A leucine on a loop of the target sits at the heart of this binding site, where the binder's last helix gives way to its tail. The target is a probable branched-chain-amino-acid aminotransferase from Alphaproteobacteria, and the binder is a helical minibinder of 89 residues.

Target sequence: MAVVTYFKGDWHDGAPLVQSSMAQSFMHGSTVFDGARAFDGCVPDLDRHISRLINSADVMGLRSPFTVQEITNLAIEGIRKFPAGSELYIRPALFAEGGFLIPDPDDVCFVMVIFEAPMPKPDGFSVCLSSYRRPNPDMAPTEAKAACLYPASSLAIAEANKKGFENAIMRDGADNVVEFASSNLWLVKDGEVVTPAHNHTFLNGITRQRVISLLGDAGIEVRQRNIKYSEVIAADEVFSTGNLGKVLPVTRVGDHHFQVGPVCSKAREVYFSYAACSRV

Starting binder: SESDAEELRRRFEEAQRRRGIRLSERQREELDALIEAVADGDDDAAVRALFRLQQAGLSFENFIYLLAVLAEFGDANVASRFLRQMPDH

The two are predicted to dock like this:
């Protein structure tokens, strides 16, 4: 069983059709989603991912038909359809059927896809600088994990792939580096651990927030400030935080090469120790 | 190895039959390239073949079924390298 989907009271094997051709979200892009991860019987921060889904819905004018607890229970039910210890991605989403340009907040559907996705080894990945930018918060609903924000990320990934890179570095309109196309960015220089200040152009990832806290508990202060691309290529370490692989090193930025470093390794250590305490 | 390629092809064909997956000619070509790269132990070439499958229009659902075959075959890291593009904060 590689994929299960919850929709309207039923669990489906695979990906059922869920949306009409006139659905408000299909026509006008108001869909929100989130992601969580199951591995080794643990589902770290599942409640935070579900809370963020509902907050994203509020930003987009959608009212969730389910509470945080109800969605959490559905996620656990769905995870249990796979063999114990399976490595899974949990992808809940909310979309509007009703409405015209403005969604009807009372005609919102919930769908959740759970699928097999192996945990990556921390051996590194490659990125290059994108020509696409993250929007300012007055240009797009950047506080939501909304489908309508991802065409720019998709174009950035395609651009990077044509150049032989796996992912891309995104900047804001003021030329600050803010994230990778699909995950948060970190660097280390001369012992200083830095991640871009949350300037509301990019999503403040659940793993990013967790790692900031866990590194602090371990006596490692994280600086949250603006970063220029010149600092990234001059760094001692570059790494990402995200749901798929949690903390992953970057080994190549353009023509610059990086080793897997001790801060990235420490962040992984404290994160997976935390995750082991979050069994469901 | 040649025996690894034949076994992987057999597993992909079984997954396709079970799920009713129909591949275009271009998608079949890129799947063959993926099988060859995996059989040669060339992870970079395998990941490139997966991205070319994406360019050839393979759906996300069909990707998940094929990536599950790769993971079971022993190439979980190739599958996860491809998945790193997901909106993943």
């Amino acid at each position: 069983m590689a994929v299960v989907t919850y929709f309207k009271g039923d669990w489906h094997d695979g990906a059922p059709l869920v949306q009409s051709s006139m659905a408000q979200s299909f026509m006008h892009g108001s869909t929100v989603f989130d992601g969580a991860r199951a591995f080794d019987g643990c589902v770290p921060d599942l409640d935070r991912h579900i809370s963020r889904l509902i907050n994203s819905a509020d930003v987009m004018g959608l009212r969730s038909p389910f509470t945080v607890q109800e969605i959490t229970n559905l996620a656990i039910e769905g995870i249990r359809k796979f063999p114990a210890g399976s490595e899974l991605y949990i992808r809940p989403a909310l979309f509007a059927e009703g409405g015209f340009l403005i969604p009807d907040p009372d005609d919102v559907c919930f769908v959740m896809v759970i699928f097999e996705a192996p945990m990556p080894k921390p051996d590194g990945f490659s990125v290059c600088l994108s020509s696409y930018r993250r929007p300012n918060p007055d240009m797009a609903p950047t506080e939501a994990k909304a489908a309508c924000l991802y065409p720019a990320s998709s174009l950035a990934i395609a651009e990077a792939n044509k150049k032989g890179f796996e992912n891309a570095i995104m900047r804001d309109g003021a030329d600050n580096v803010v994230e990778f196309a699909s995950s948060n960015l970190w660097l280390v220089k001369d012992g200083e651990v830095v991640t871009p200040a949350h300037n509301h152009t990019f999503l403040n990832g659940i793993t990013r927030q967790r790692v900031i806290s866990l590194l602090g508990d371990a006596g490692i202060e994280v600086r949250q400030r603006n970063i220029k691309y010149s600092e990234v290529i001059a760094a001692d370490e570059v790494f990402s935080t995200g749901n798929l692989g949690k903390v992953l090193p970057v080994t190549r930025v353009g023509d610059h090469h990086f080793q897997v470093g001790p801060v990235c390794s420490k962040a992984r250590e404290v994160y997976f120790s935390y995750a082991a305490c979050s069994r469901v | 190895s040649e025996s690894d390629a034949e076994e992987l092809r057999r597993r992909f064909e079984e997954a396709q039959r079970r799920r009713g997956i129909r591949l275009s000619e271009r998608q079949r070509e890129e799947l063959d390239a993926l099988i060859e790269a995996v059989a040669d132990g060339d992870d970079d070439a395998a990941v490139r073949a997966l991205f070319r499958l994406q360019q050839a229009g393979l759906s996300f659902e069909n990707f998940i079924y094929l990536l599950a075959v790769l993971a079971e075959f022993g190439d979980a890291n190739v599958a996860s390298r491809f998945l790193r593009q997901m909106p993943d904060h």

That leucine is the target's L244, touched by the binder's L83, R84 and D88. Every structure and every effect on binding described here is computed, not measured. Each trial makes one swap in the current lead, the best design so far, beginning with the starting binder.

## Trial 1: Q85N

The binder's Q85, at the end of helix 5, rests against the target's I157. What happens when Q85N keeps the amide but shortens its reach? Predicted affinity falls, and the swap is dropped. N85 still touches I157, so the contacts offer no clear explanation.

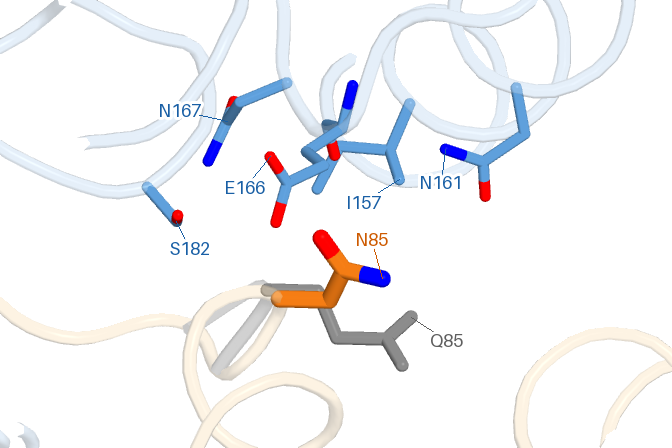
Q85N near the target's I157, N161 and E166, with the old side chain in gray, the new one in orange and target residues in blue. Each close-up shows one of several predicted models, with close polar atoms joined by dashes; the description keeps to bonds found in a majority of the models.

## Trial 2: H89P

The binder's last residue, H89, hydrogen bonds to the target's E179, lies against S182, S183 and L203, and bonds to R52 through its backbone. How does H89P fare there? It lowers predicted affinity and is set aside. Proline retains R52, S183 and L203 but lets go of E179 and S182, while the binder's D88 loses a hydrogen bond to the target's N243. A rigid ring with no hydrogen-bond donor probably suits this polar spot less well.

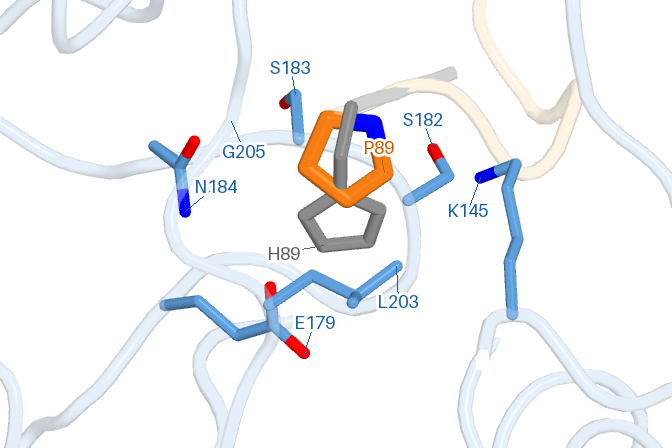
H89P beside the target's E179, S182, S183 and L203.

## Trial 3: H89L

What if the same histidine, with its bonds to the target's E179 and R52, becomes flexible and nonpolar through H89L? Predicted affinity falls sharply, so histidine stays. L89 lies elsewhere, against the target's Y89 and F115, with its backbone bonded to R91, and contacts as distant as the salt bridge from binder R19 to target D13 disappear. Leucine may favor that aromatic surface and draw the binder out of position.

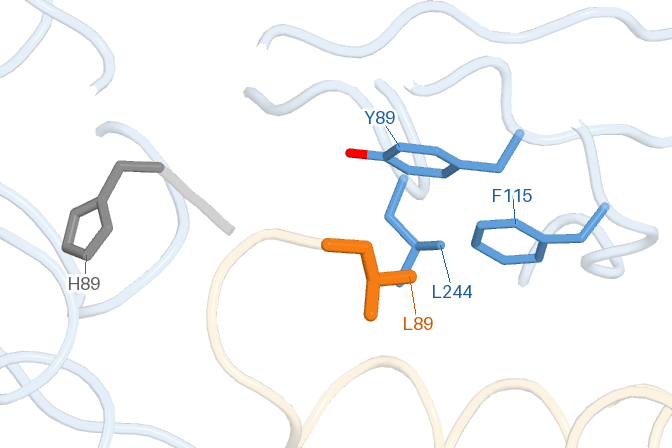
H89L with the target's Y89, F115 and L244, the old binder laid onto the new pose.

## Trial 4: P87G

Also in the tail, the binder's P87 nestles against the target's F33 and Y150, its backbone hydrogen bonded to K145. What does the freedom of P87G bring? The result is a fall in predicted affinity, and proline remains. Glycine's backbone bonds to the target's K145 and Y89, but the packing on F33 and Y150 is gone, and helix 4 loses some contacts too. Proline likely supplies both a nonpolar face and a stiffer tail.

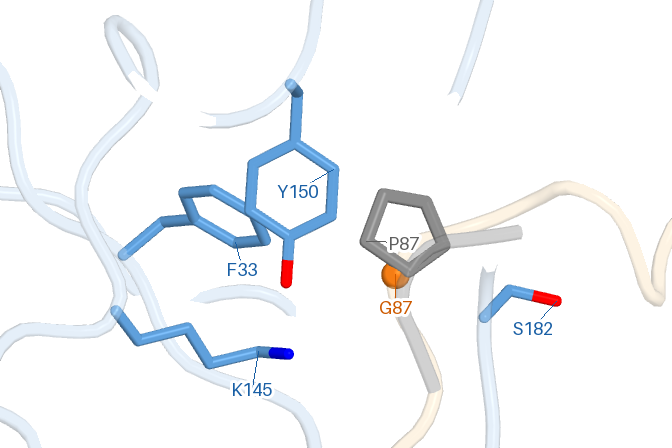
P87G among the target's F33, K145 and Y150.

## Trial 5: E61M

On helix 4, the binder's E61 touches the target's A15 and hydrogen bonds to its backbone. Which way does E61M, trading charge for a nonpolar chain, move the prediction? Predicted affinity goes down, leaving the current lead unchanged. Methionine lies along the target's G14 and A15, but that packing apparently cannot repay the lost hydrogen bond.

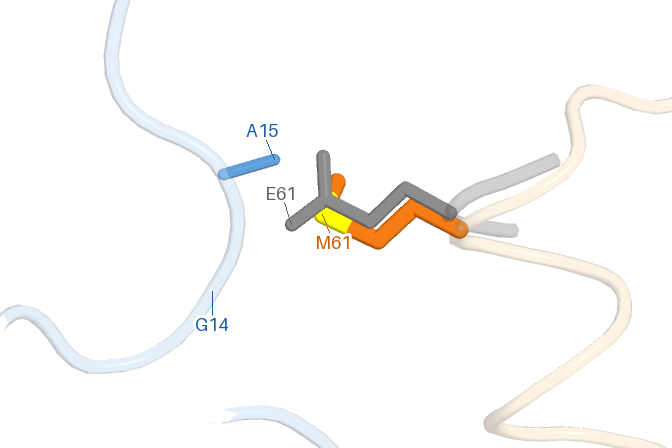
E61M next to the target's G14 and A15.

## Trial 6: M86L

The binder's M86 leans on the target's Y89 and F115, with a backbone hydrogen bond to S182. Does the branched side chain of M86L make a difference? Predicted affinity holds about level, and the current lead keeps methionine. Leucine makes the same contacts, which suggests that this aromatic patch accepts either nonpolar shape.

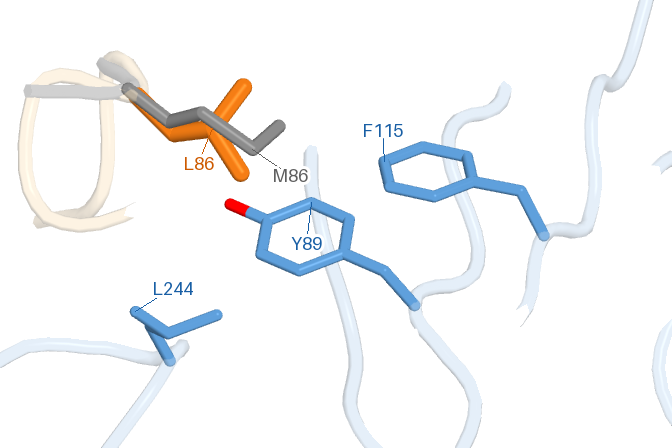
M86L by the target's Y89, F115 and L244.

## Trial 7: S80A

In helix 5, the binder's S80 faces the target's P118 and P120. What follows when S80A removes its hydroxyl? Predicted affinity rises, and this design becomes the current lead. Alanine sits against the same prolines, and the backbone of the binder's P87 gains a hydrogen bond to the target's Y89. Proline rings offer a hydroxyl no partner, so removing it plausibly makes this position cheaper to bury.

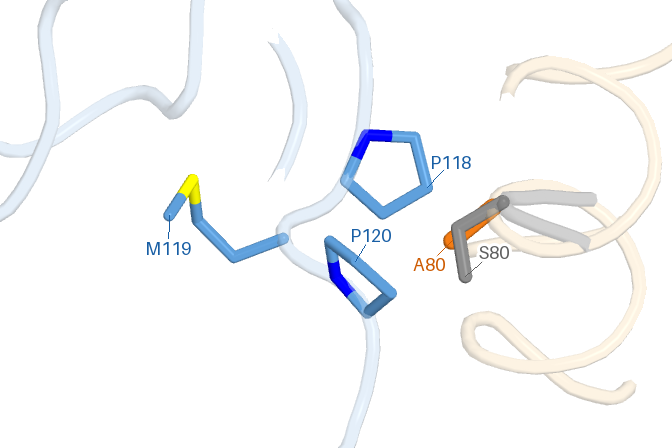
S80A opposite the target's P118, M119 and P120.

## Trial 8: N77Y

A turn earlier, the binder's N77 lies against the target's K121 and hydrogen bonds to its backbone and to D123. How is the aromatic ring of N77Y received? Predicted affinity falls steeply, and the swap is discarded. Tyrosine still touches K121 but makes neither bond, probably because its hydroxyl sits too far out to replace the amide.

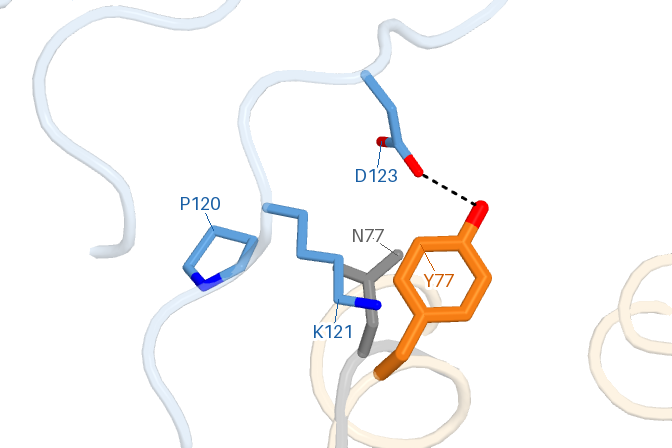
N77Y alongside the target's P120, K121 and D123.

## Trial 9: R81L

The binder's R81, also on helix 5, forms a salt bridge with the target's E166. Does R81L help or hurt? It brings a large fall in predicted affinity, so arginine is retained. Leucine only grazes the target's G124 and E166. It seems to give up the charge pairing without finding a nonpolar surface in return.

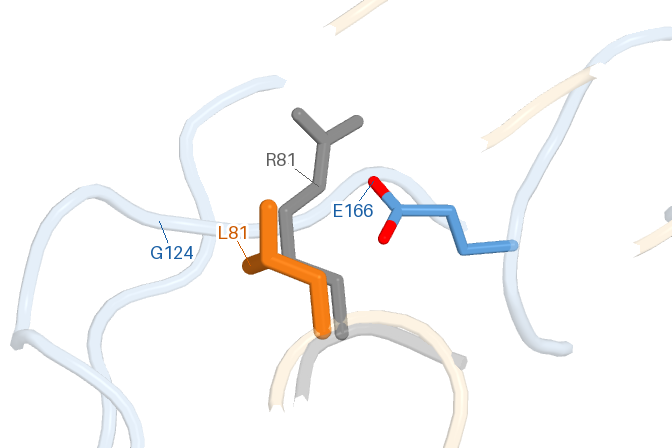
R81L near the target's G124 and E166.

## Trial 10: N77S

Return to the binder's N77 and its hydrogen bonds to the target's K121 and D123. What about a smaller residue that is still polar, as in N77S? Predicted affinity falls a long way, and asparagine stays. Serine scarcely reaches K121 and forms neither bond. Taken with tyrosine, this suggests that polar atoms must arrive at a particular distance from the helix.

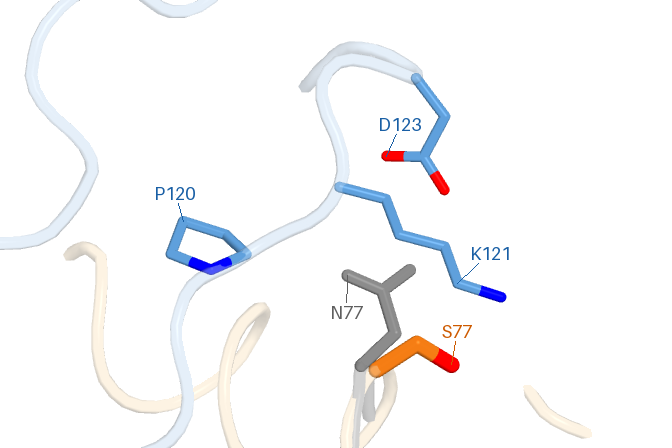
N77S with the target's P120, K121 and D123.

## Trial 11: A80G

The current lead's A80 rests on the target's P118 and P120. What happens when A80G takes its methyl group away? Predicted affinity is about unchanged, and alanine is carried on. Glycine only brushes the prolines, but the binder's neighboring A79 now meets P118, perhaps compensating. Since glycine does about as well as alanine, the earlier gain probably owes more to shedding serine's hydroxyl than to the methyl's packing.

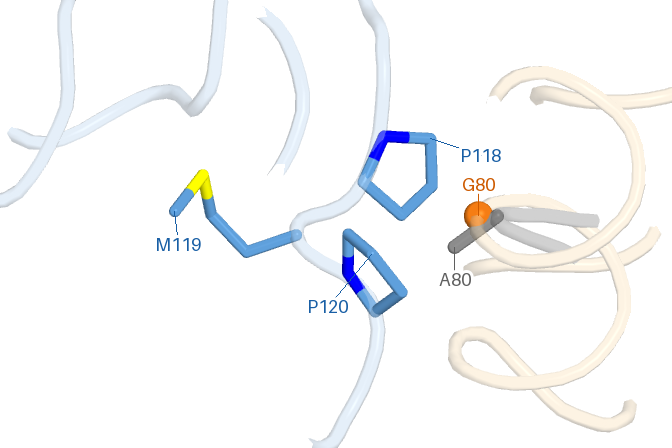
A80G facing the target's P118, M119 and P120.

## Trial 12: I64A

On helix 4, the binder's I64 fits against the target's A2, V3 and F115. What comes of trimming it with I64A? Predicted affinity falls heavily, and isoleucine keeps its place. Alanine loses F115 and hardly meets A2 or V3. The binder's Y65 also parts from V3, and its R19 from the target's D13. Isoleucine's bulk likely seats this helix on the nonpolar patch.

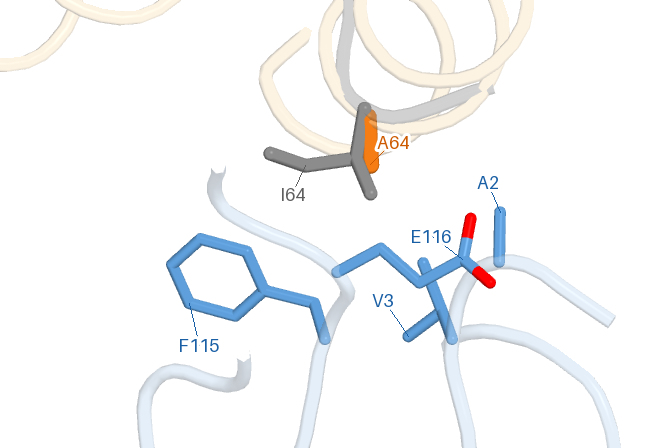
I64A by the target's A2, V3 and F115.

## Trial 13: R84L

The binder's R84, on helix 5, forms a salt bridge with the target's D123, hydrogen bonds to the backbone of K121 and G124, and lies across F125, L244 and L248. Where does R84L take the prediction? Predicted affinity rises, and the swap joins S80A in the current lead.

Leucine gives up the side chain's polar bonds but keeps the nonpolar contacts and a backbone bond to the target's S182. The binder's V47 now meets the target's E166, although its D43 and D44 come near the like charges of D123 and E166. The pocket is probably hydrophobic at heart, so arginine's bonds may not have covered the cost of stripping water from its charge.

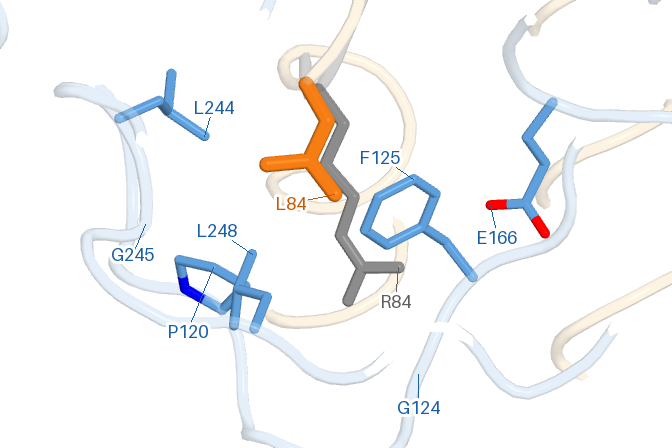
R84L among the target's G124, F125, L244 and L248.

## Trial 14: N77Q

The binder's N77 still bonds to the target's D123 and the backbone of K121. What does N77Q do, with the same amide one carbon farther out? Predicted affinity falls, and the swap is not kept. Glutamine bonds to the backbone of the target's M119 and K121 and touches P120, but misses D123. Every replacement tried here loses that bond, and keeping a hold on the backbone may be why glutamine costs less than tyrosine or serine.

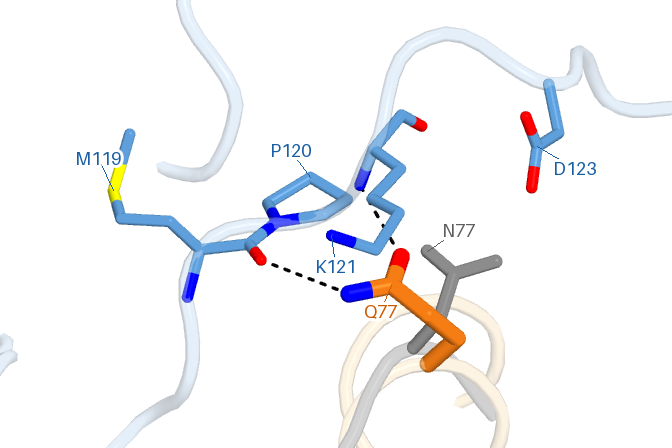
N77Q beside the target's M119, P120, K121 and D123.

## Trial 15: A79L

The binder's A79, on helix 5, only skims the target's P118. What does the longer reach of A79L produce? Predicted affinity falls sharply, and the current lead stands. Leucine does settle against P118, but the binder's A71 loses its own contact with that proline. The added bulk may disturb how helices 4 and 5 sit, though the contacts alone do not explain so large a fall.

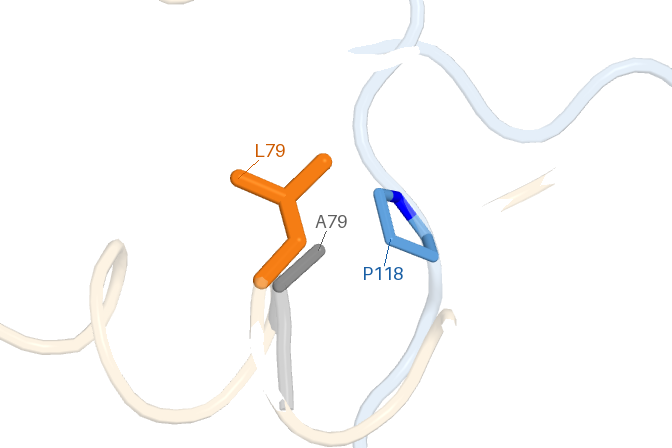
A79L next to the target's P118.

## What this target wants

The best design overall comes from trial 13 and carries S80A and R84L. Its predicted affinity is far above that of the starting binder, and its interface is modelled with confidence.

Final binder: SESDAEELRRRFEEAQRRRGIRLSERQREELDALIEAVADGDDDAAVRALFRLQQAGLSFENFIYLLAVLAEFGDANVAARFLLQMPDH

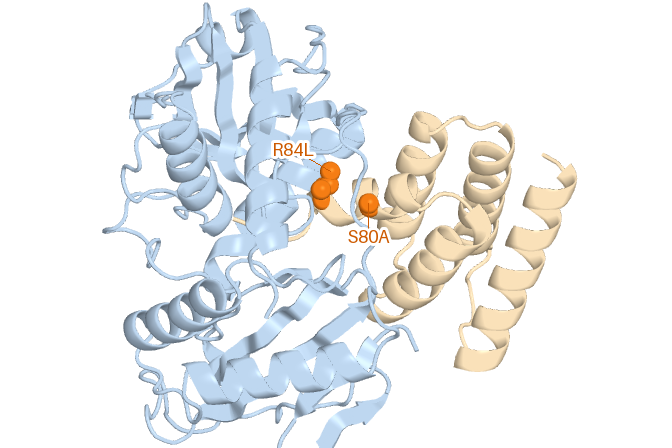
The final complex, with the target in pale blue, the binder in pale orange and the side chains from S80A and R84L as orange spheres.

The predictions favor a nonpolar center on helix 5: leucine at binder position 84 against the target's F125, L244 and L248, and a small residue without a hydroxyl at 80 against P118 and P120. Beside that center they favor well-placed polar groups, with the binder's N77 reaching the target's K121 and D123, and its R81 pairing with E166. On helix 4, they prefer the bulk of I64 and the hydrogen bond of E61.

Toward the binder's tail, they favor glutamine at 85, methionine or leucine at 86, and proline at 87 against the target's F33 and Y150. Histidine is preferred to proline or leucine at 89, although in the final model it touches only the target's L203, leaving the role of its hydrogen bonds uncertain.

The predictions argue against adding bulk at binder position 79, cutting away the packing at 64 or 87, and surrendering the polar bonds at 61, 77 or 81. Of the charged residues exchanged for nonpolar ones, only the one already lying in a hydrophobic pocket yields a predicted gain.